Biochemist: The target is a DNA breaking-rejoining protein from Enterobacteriaceae, or possibly one domain of it: MNLNKKFVSGMFLIMAVSMPSLANTVYKADETHAVHFQKGKSGTSVNGRVTGNKNVDYTLTARKGQLMAVKMDSAWPHPFFTVFDPAGAVTFDGMSDGDSFSGRLPLSGKYIVRIYQKGNAKDAGETHSFKLTITITNKASV

The starting design is a 92-residue minibinder: MSEVERLVEEFEKLKKKEKRLYRIISRDDGPKIPLKFEKRIYSKAKKIRSEFEKAVEEGKPIKLIKKLLKEFEKVVKEFEKEVKKLEKKLNQ

Predicted complex (target, then binder):
């Protein structure tokens, strides 16, 4: 019997303070939803709502090199989204770049698509609906 | 390309401009548009967008679709003019 497996398990619990997400911190959203694709499917669409200054997160696991696309449609053009990579860095900023993201993923792990409001919609406490479409494919952009 | 398809293409370009204007006024460092003006512009644009889309779907006469497109363009231009005016004041 290898005693190293028991020792490594115990040491791993103690040494786990050095988790891979130490490079950046993403504040927890007011509402968080895990996104799941059916086996054999490369995407899904979800409907949601966002109110005032609150954030709504959609999380999904993806691998380095995959192509992710995120598109948001809303009855009000104000809701925005930002995509965070597993290290907490911004991969897409909808305030700068619009309502559609397509990009090759730099890291494997949990990605966060954060929905939020700014301007008068935020300040007036308005509630707006959106449809979020997320796809992940294994082909790189040419 | 049919005439209706061309008018729909122009409509989509105007919607993209409308969305860009909303991004500008939504930035923390962007121009602050009065709430009353924003709601009025939104209400006018929403009504015309709905009427345009319904007219295309129902196959209404080209003359009506063109009129609705012109009305939408006027609203988007009014919005753009106000945003540019406020941007100039912000940079003074």
């Amino acid at each position: 019997m290898n005693l190293n497996k028991k020792f490594v398990s115990g040491m791993f619990l103690i040494m786990a303070v050095s988790m891979p997400s130490l490079a950046n911190t993403v504040y927890k959203a007011d509402e968080t939803h895990a996104v799941h694709f059916q086996k054999g499917k490369s995407g899904t669409s979800v409907n949601g709502r966002v109110t005032g200054n609150k954030n709504v997160d959609y999380t999904l696991t993806a691998r380095k090199g995959q192509l992710m696309a995120v598109k948001m449609d809303s009855a009000w053009p104000h809701p925005f989204f930002t995509v965070f990579d597993p290290a907490g860095a911004v991969t897409f900023d909808g305030m700068s770049d619009g309502d559609s993201f397509s990009g090759r993923l730099p890291l494997s792990g949990k990605y966060i698509v954060r929905i939020y409001q700014k301007g008068n919609a935020k300040d007036a406490g308005e509630t707006h609906s959106f449809k979020l479409t997320i796809t992940i494919t294994n082909k790189a952009s040419v | 390309m049919s005439e209706v398809e061309r008018l729909v293409e122009e409509f989509e370009k105007l919607k993209k401009k409308e969305k860009r204007l909303y991004r500008i006024i939504s930035r923390d460092d962007g121009p602050k548009i009065p709430l009353k003006f924003e709601k009025r512009i939104y209400s006018k644009a929403k009504k015309i967008r709905s009427e345009f889309e319904k007219a295309v779907e129902e196959g209404k006469p080209i003359k009506l679709i063109k009129k609705l497109l012109k009305e939408f363009e006027k609203v988007v231009k009014e919005f753009e003019k106000e945003v540019k005016k406020l941007e100039k004041k912000l940079n003074q």

Where do they meet?

Structural biologist: Mostly on the target's loops. From the binder's first helix, K19 forms a salt bridge with target D99, Y22 rests on P77, and S26 on F80. In the following loop, binder R27 lies against target M95, D28 pairs with K118, and the backbone of I33 hydrogen-bonds to N120. From the second helix, L35, E38 and Y42 cover target N120 and the stretch from A75 to P77, while K39 pairs with E126. All structures and binding outcomes here are computed, not measured.

Biochemist: What does E38->K do in the binder's second helix?

Structural biologist: Predicted binding is greatly reduced. The glutamate lies against target W76 and hydrogen-bonds to N120, whereas the lysine design cannot be placed reliably. Lysine reverses the charge and cannot accept a hydrogen bond, either of which may matter.

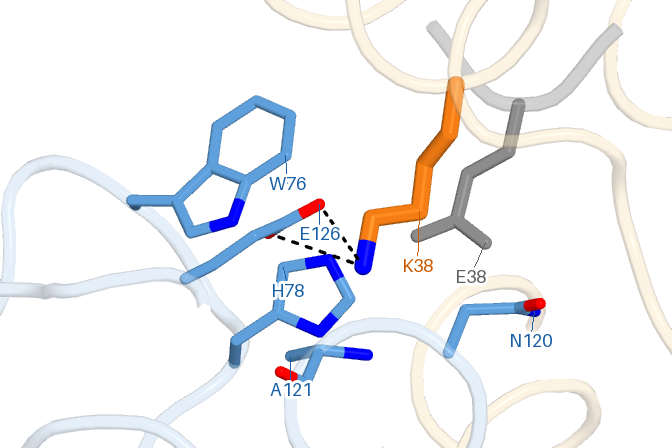
E38->K near target W76, H78 and N120, with the old side chain gray, the new one orange and target residues blue. Only one of the repeated predictions is pictured each time, with dashes for its possible hydrogen bonds; some don't hold up in repeat predictions, and the text doesn't count them.

Biochemist: And R27->L, in the binder's loop?

Structural biologist: That is predicted to be harmless. Arginine rests against target M95, while leucine only grazes it, so close packing here seems dispensable. With nothing gained, the starting design remains our baseline.

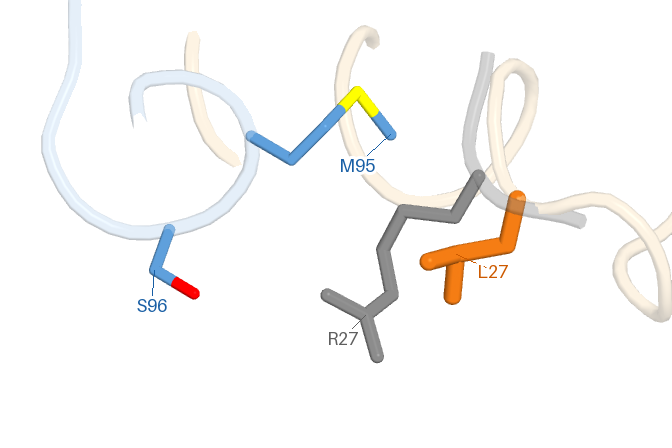
R27->L beside target M95 and S96.

Biochemist: What about E38->D, which keeps the charge?

Structural biologist: It is predicted to be harmful, and no dependable bound structure emerges. Aspartate is one carbon shorter, so the acid may need glutamate's reach to meet target N120.

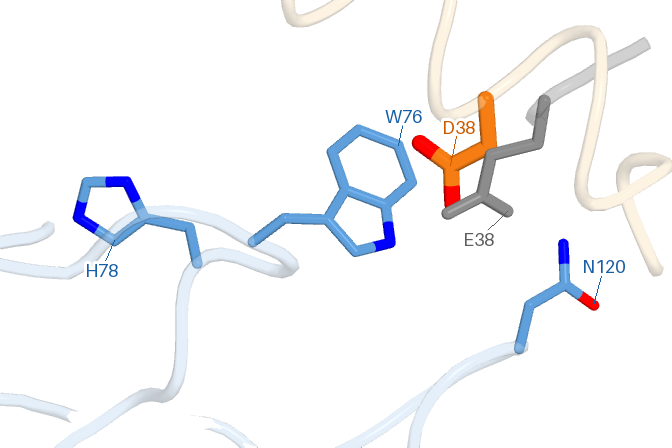
E38->D with target W76, H78 and N120.

Biochemist: Suppose Y22->L in the first helix comes with E38->T.

Structural biologist: Predicted binding is sharply reduced. In the baseline, the tyrosine touches target P77 and the glutamate meets W76 and N120. The new design's placement is too uncertain to read contacts from, and the two effects cannot be separated.

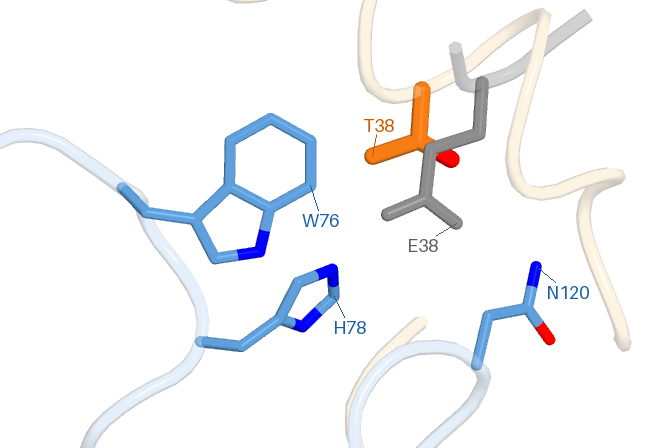
E38->T near target W76, H78 and N120.

Biochemist: How does E38->H fare?

Structural biologist: It is predicted to be very harmful, leaving no trustworthy complex. Histidine can form hydrogen bonds, but its mostly neutral ring probably cannot imitate a flexible acid beside target N120.

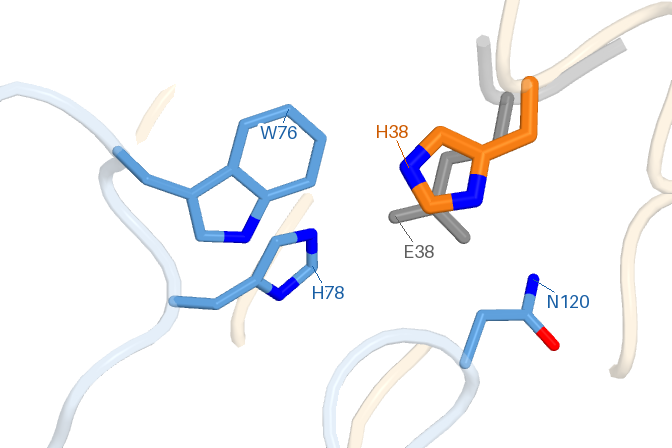
E38->H laid onto the earlier design's pose, with target W76, H78 and N120.

Biochemist: And R27->V together with E38->T?

Structural biologist: Predicted binding is greatly reduced. The binder finds no settled position, so the fate of its contacts with target M95 and N120 is unknown. Since position 27 tolerates leucine, I suspect the loss of E38, though neither mutation appears alone.

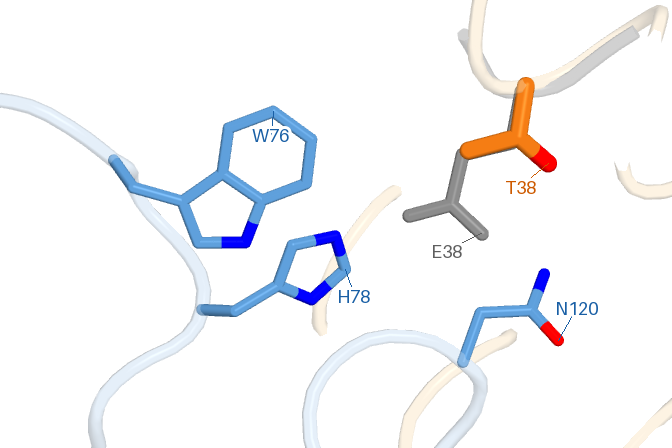
E38->T overlaid on the earlier design's pose, beside target W76, H78 and N120.

Biochemist: What happens with E38->V?

Structural biologist: This mutation is predicted to be strongly harmful, again without a reliable structure. Valine's side chain cannot hydrogen-bond to target N120, and its branching suits helices poorly. Both could contribute.

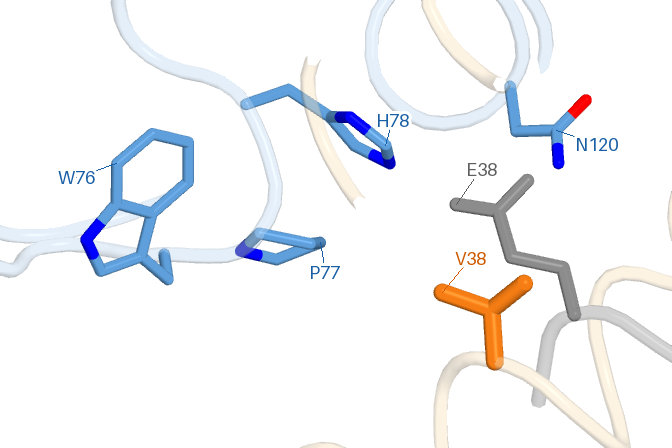
E38->V among target W76, P77, H78 and N120.

Biochemist: What about Y22->H with K46->N, in the first and second helices?

Structural biologist: Predicted binding is improved, and this design becomes the baseline. Where tyrosine touches target P77, histidine nestles among W76, P77, H78 and F80 and hydrogen-bonds to the H78 backbone. Binder K46 has no lasting contact, but the asparagine reaches target W76. The smaller side chains may fit this loop more closely, though I cannot divide the credit.

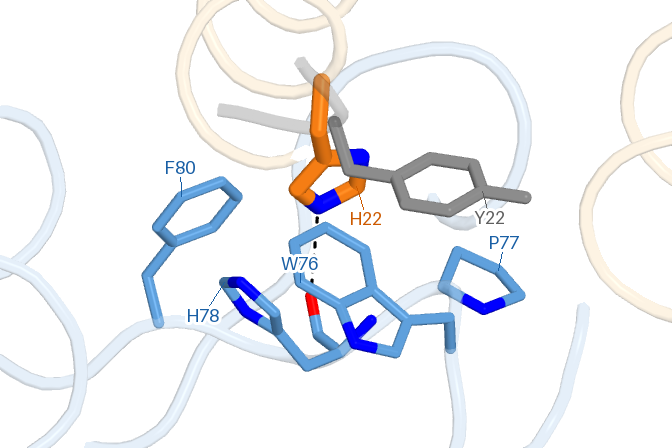
Y22->H with target W76, P77, H78 and F80.

Biochemist: On that baseline, what does K19->N do in the first helix?

Structural biologist: It is predicted to be helpful and is carried forward. The salt bridge to target D99 becomes a hydrogen bond, and contact with W76 persists. Binder R23 also gains contact with target G98, and binder N46 with A75. Perhaps the shorter side chain lets both helices settle closer.

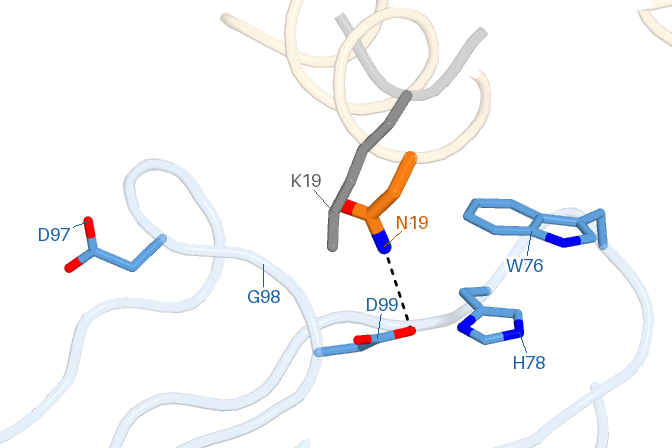
K19->N near target W76, G98 and D99.

Biochemist: How about S26->L in the first helix, plus N46->F?

Structural biologist: Together they are predicted to be very harmful. In the baseline, the serine sits against target F80, M95 and K118, while the asparagine touches A75 and W76 and hydrogen-bonds to the W76 backbone. The new design has no convincing placement. Crowding at either position, or losing that bond, could be responsible.

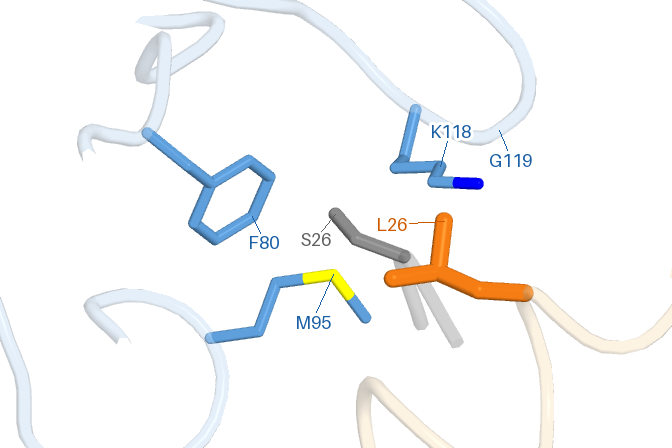
S26->L among target F80, M95, K118 and G119.

Biochemist: And S26->W alone?

Structural biologist: Predicted binding is severely reduced, and the bound arrangement is uncertain. The space serine occupies between target F80, M95 and K118 is probably too tight for a bulky ring.

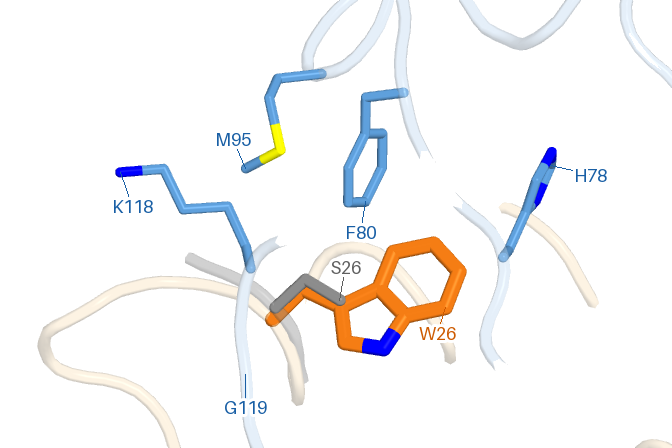
S26->W with target H78, F80, M95, K118 and G119.

Biochemist: What does N46->M do?

Structural biologist: It is predicted to be harmful. Methionine still touches target A75 and W76 but gives up the hydrogen bond to the W76 backbone. Binder N19 and R49 also lose their packing against W76, suggesting that the amide helps hold this loop in position.

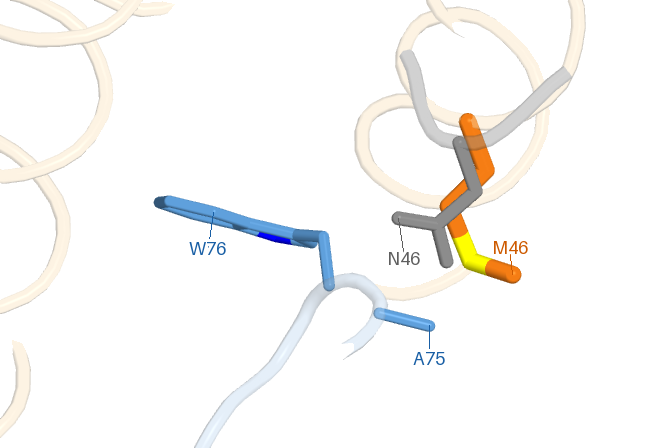
N46->M beside target A75 and W76.

Biochemist: And E38->M on the current baseline?

Structural biologist: Predicted binding is greatly reduced, with no dependable complex to inspect. Here the glutamate both touches and hydrogen-bonds to target N120. Methionine has similar reach without the acid group, so length alone appears insufficient.

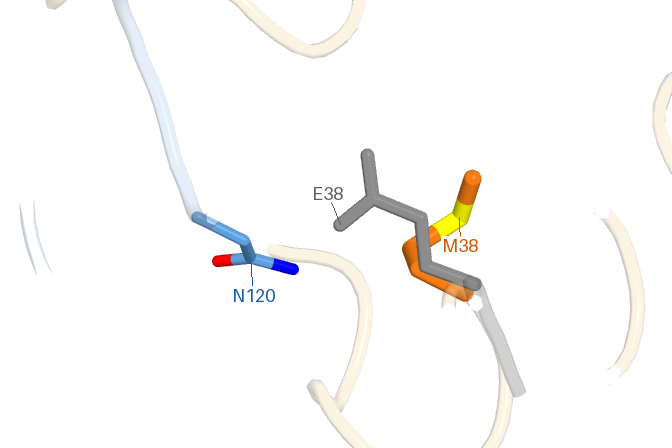
E38->M next to target N120.

Biochemist: What if N19->Y is paired with Y42->L in the second helix?

Structural biologist: Predicted binding is reduced. The asparagine touches target W76 and hydrogen-bonds to D99, whereas the new tyrosine lies along G98 and D99 and bonds to their backbone. Leucine at 42 keeps the contacts with target W76 and P77, but without an aromatic ring. Either mutation might leave W76 less well covered.

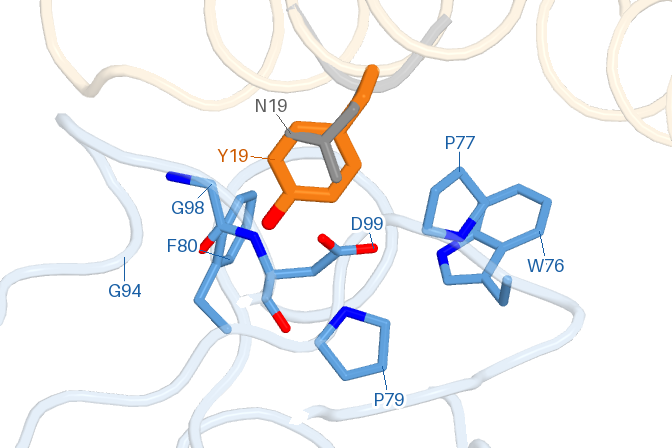
N19->Y near target W76, G98 and D99.

Biochemist: How does H22->R turn out?

Structural biologist: It is predicted to be highly harmful. Arginine retains the hydrogen bond to the target's H78 backbone and touches W76, H78 and F80, but loses P77. Binder N46 also parts from target A75. A compact ring may fit better, although these modest changes do not fully explain so large an effect.

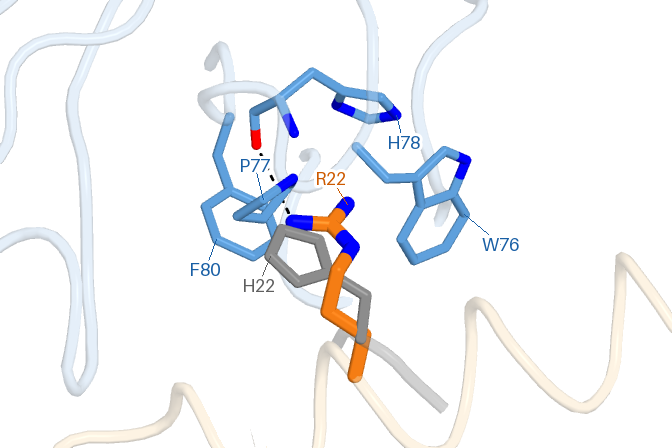
H22->R among target W76, P77, H78 and F80.

Biochemist: What about E18->F in the first helix?

Structural biologist: Predicted binding is greatly improved, making this the new baseline. Both side chains touch target W76, but an aromatic ring is plausibly a much better partner for tryptophan than a charged acid. Binder K15 now reaches W76 too, and N19 switches from packing against it to hydrogen-bonding with it. Binder S26 gains a backbone-to-backbone hydrogen bond with target G119, while I33 loses its bond to N120.

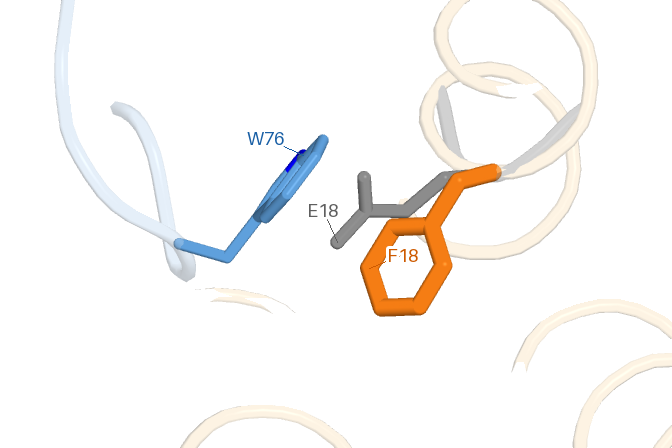
E18->F beside target W76.

Biochemist: And L35->N with A45->M, both in the second helix?

Structural biologist: The pair is predicted to be very harmful. Position 35 stays against target N120, but position 45 moves from W76 to P77. Binder K15 and F18 lose their packing on W76, and N19 its hydrogen bond to it. New contacts form from binder H22, I33 and Y42 to target P77, N120 and H78, respectively, yet apparently do not compensate. Methionine may displace W76, though its effect is not isolated.

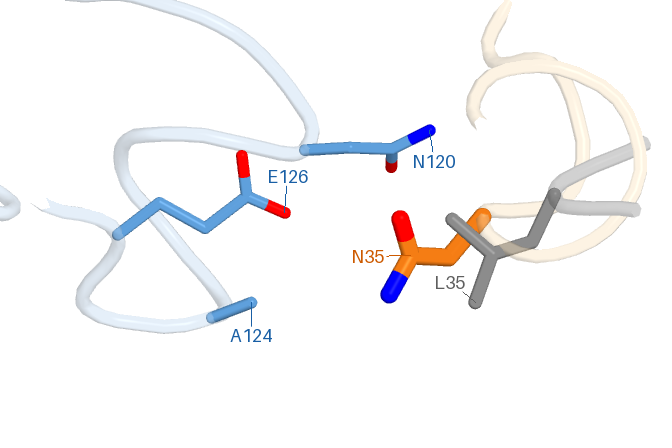
L35->N near target N120, A124 and E126.

Biochemist: What comes of A45->I with R49->T, a turn further along?

Structural biologist: Predicted binding is reduced. Isoleucine keeps alanine's contact with target W76. The arginine forms a salt bridge with target D73, hydrogen-bonds to the S74 backbone and leans on W76, and threonine does none of this. Binder I33 regains its bond to target N120, but the N19 bond to W76, the S26 bond to G119 and H22's packing on H78 disappear. Losing arginine is a plausible cause, as is added bulk at 45.

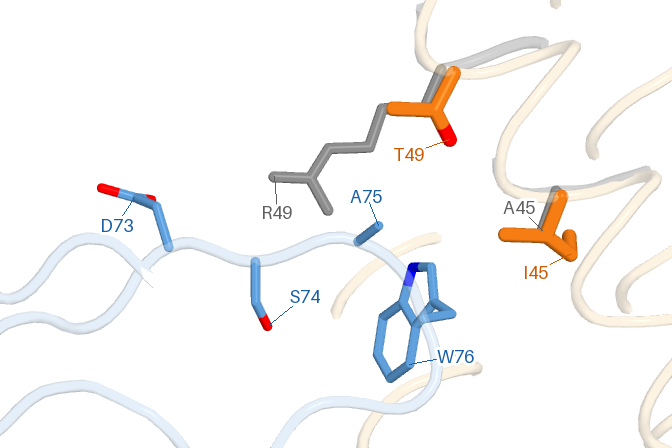
R49->T and A45->I with target D73, S74, A75 and W76.

Biochemist: And F18->G combined with A45->R?

Structural biologist: That design is predicted to be strongly harmful. Glycine hardly reaches target W76, where phenylalanine packs. The arginine at 45 touches W76, as binder F79 now does, but binder K15 and H22 lose it, and N19 loses a hydrogen bond to target H78. Removing the ring and enlarging position 45 probably reshapes the pocket around W76, and glycine may also loosen the helix.

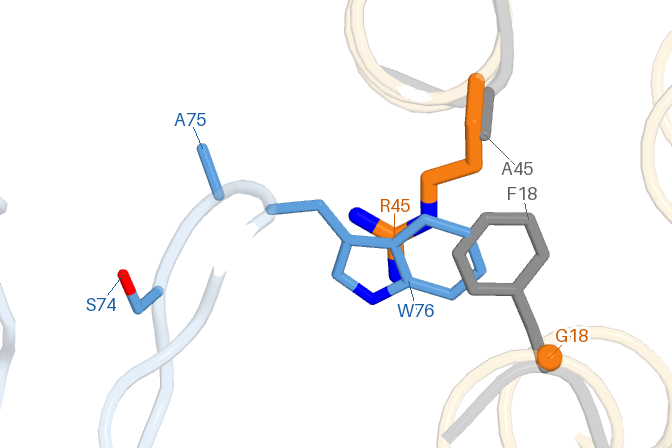
A45->R and F18->G near target S74, A75 and W76.

Biochemist: Which design is best overall?

Structural biologist: The one carrying E18->F, K19->N, Y22->H and K46->N: MSEVERLVEEFEKLKKKFNRLHRIISRDDGPKIPLKFEKRIYSKANKIRSEFEKAVEEGKPIKLIKKLLKEFEKVVKEFEKEVKKLEKKLNQ

Its predicted binding is greatly improved over the start, and its interface is modelled with confidence.

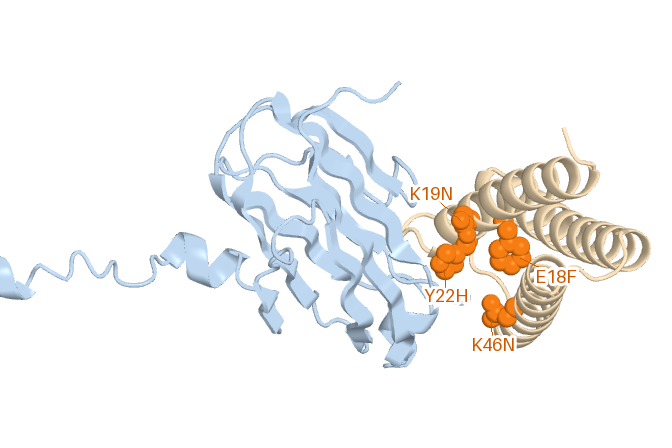
The whole final complex, with the target pale blue, the binder pale orange and side chains that differ from the start as orange spheres.

Biochemist: So what does this target want from a binder?

Structural biologist: The predictions favor a close-fitting pocket around target W76. Binder K15, F18, H22, Y42, A45, N46 and R49 line it, along with F72 from the third helix, and an aromatic ring at 18 gives the clearest gain. They also favor compact polar side chains along that loop: asparagine at 19 bonding to target W76, H78 and D99, histidine at 22 to the H78 backbone, and asparagine at 46 to the W76 backbone.

Beyond the pocket, they favor glutamate at 38 facing target N120 and a small residue, serine, at 26 against F80 and K118. Alanine at 45 and arginine at 49, paired with target D73, look worth keeping, though that evidence comes from double mutations. Binder D28 forms salt bridges with target K118 and K122 but is never varied, and position 27 tolerates leucine.

The predictions argue against replacing binder E38, even with aspartate, against bulk at 26 and probably 45, and against long side chains such as arginine at 22 or methionine at 46, even when they keep much of the original contact.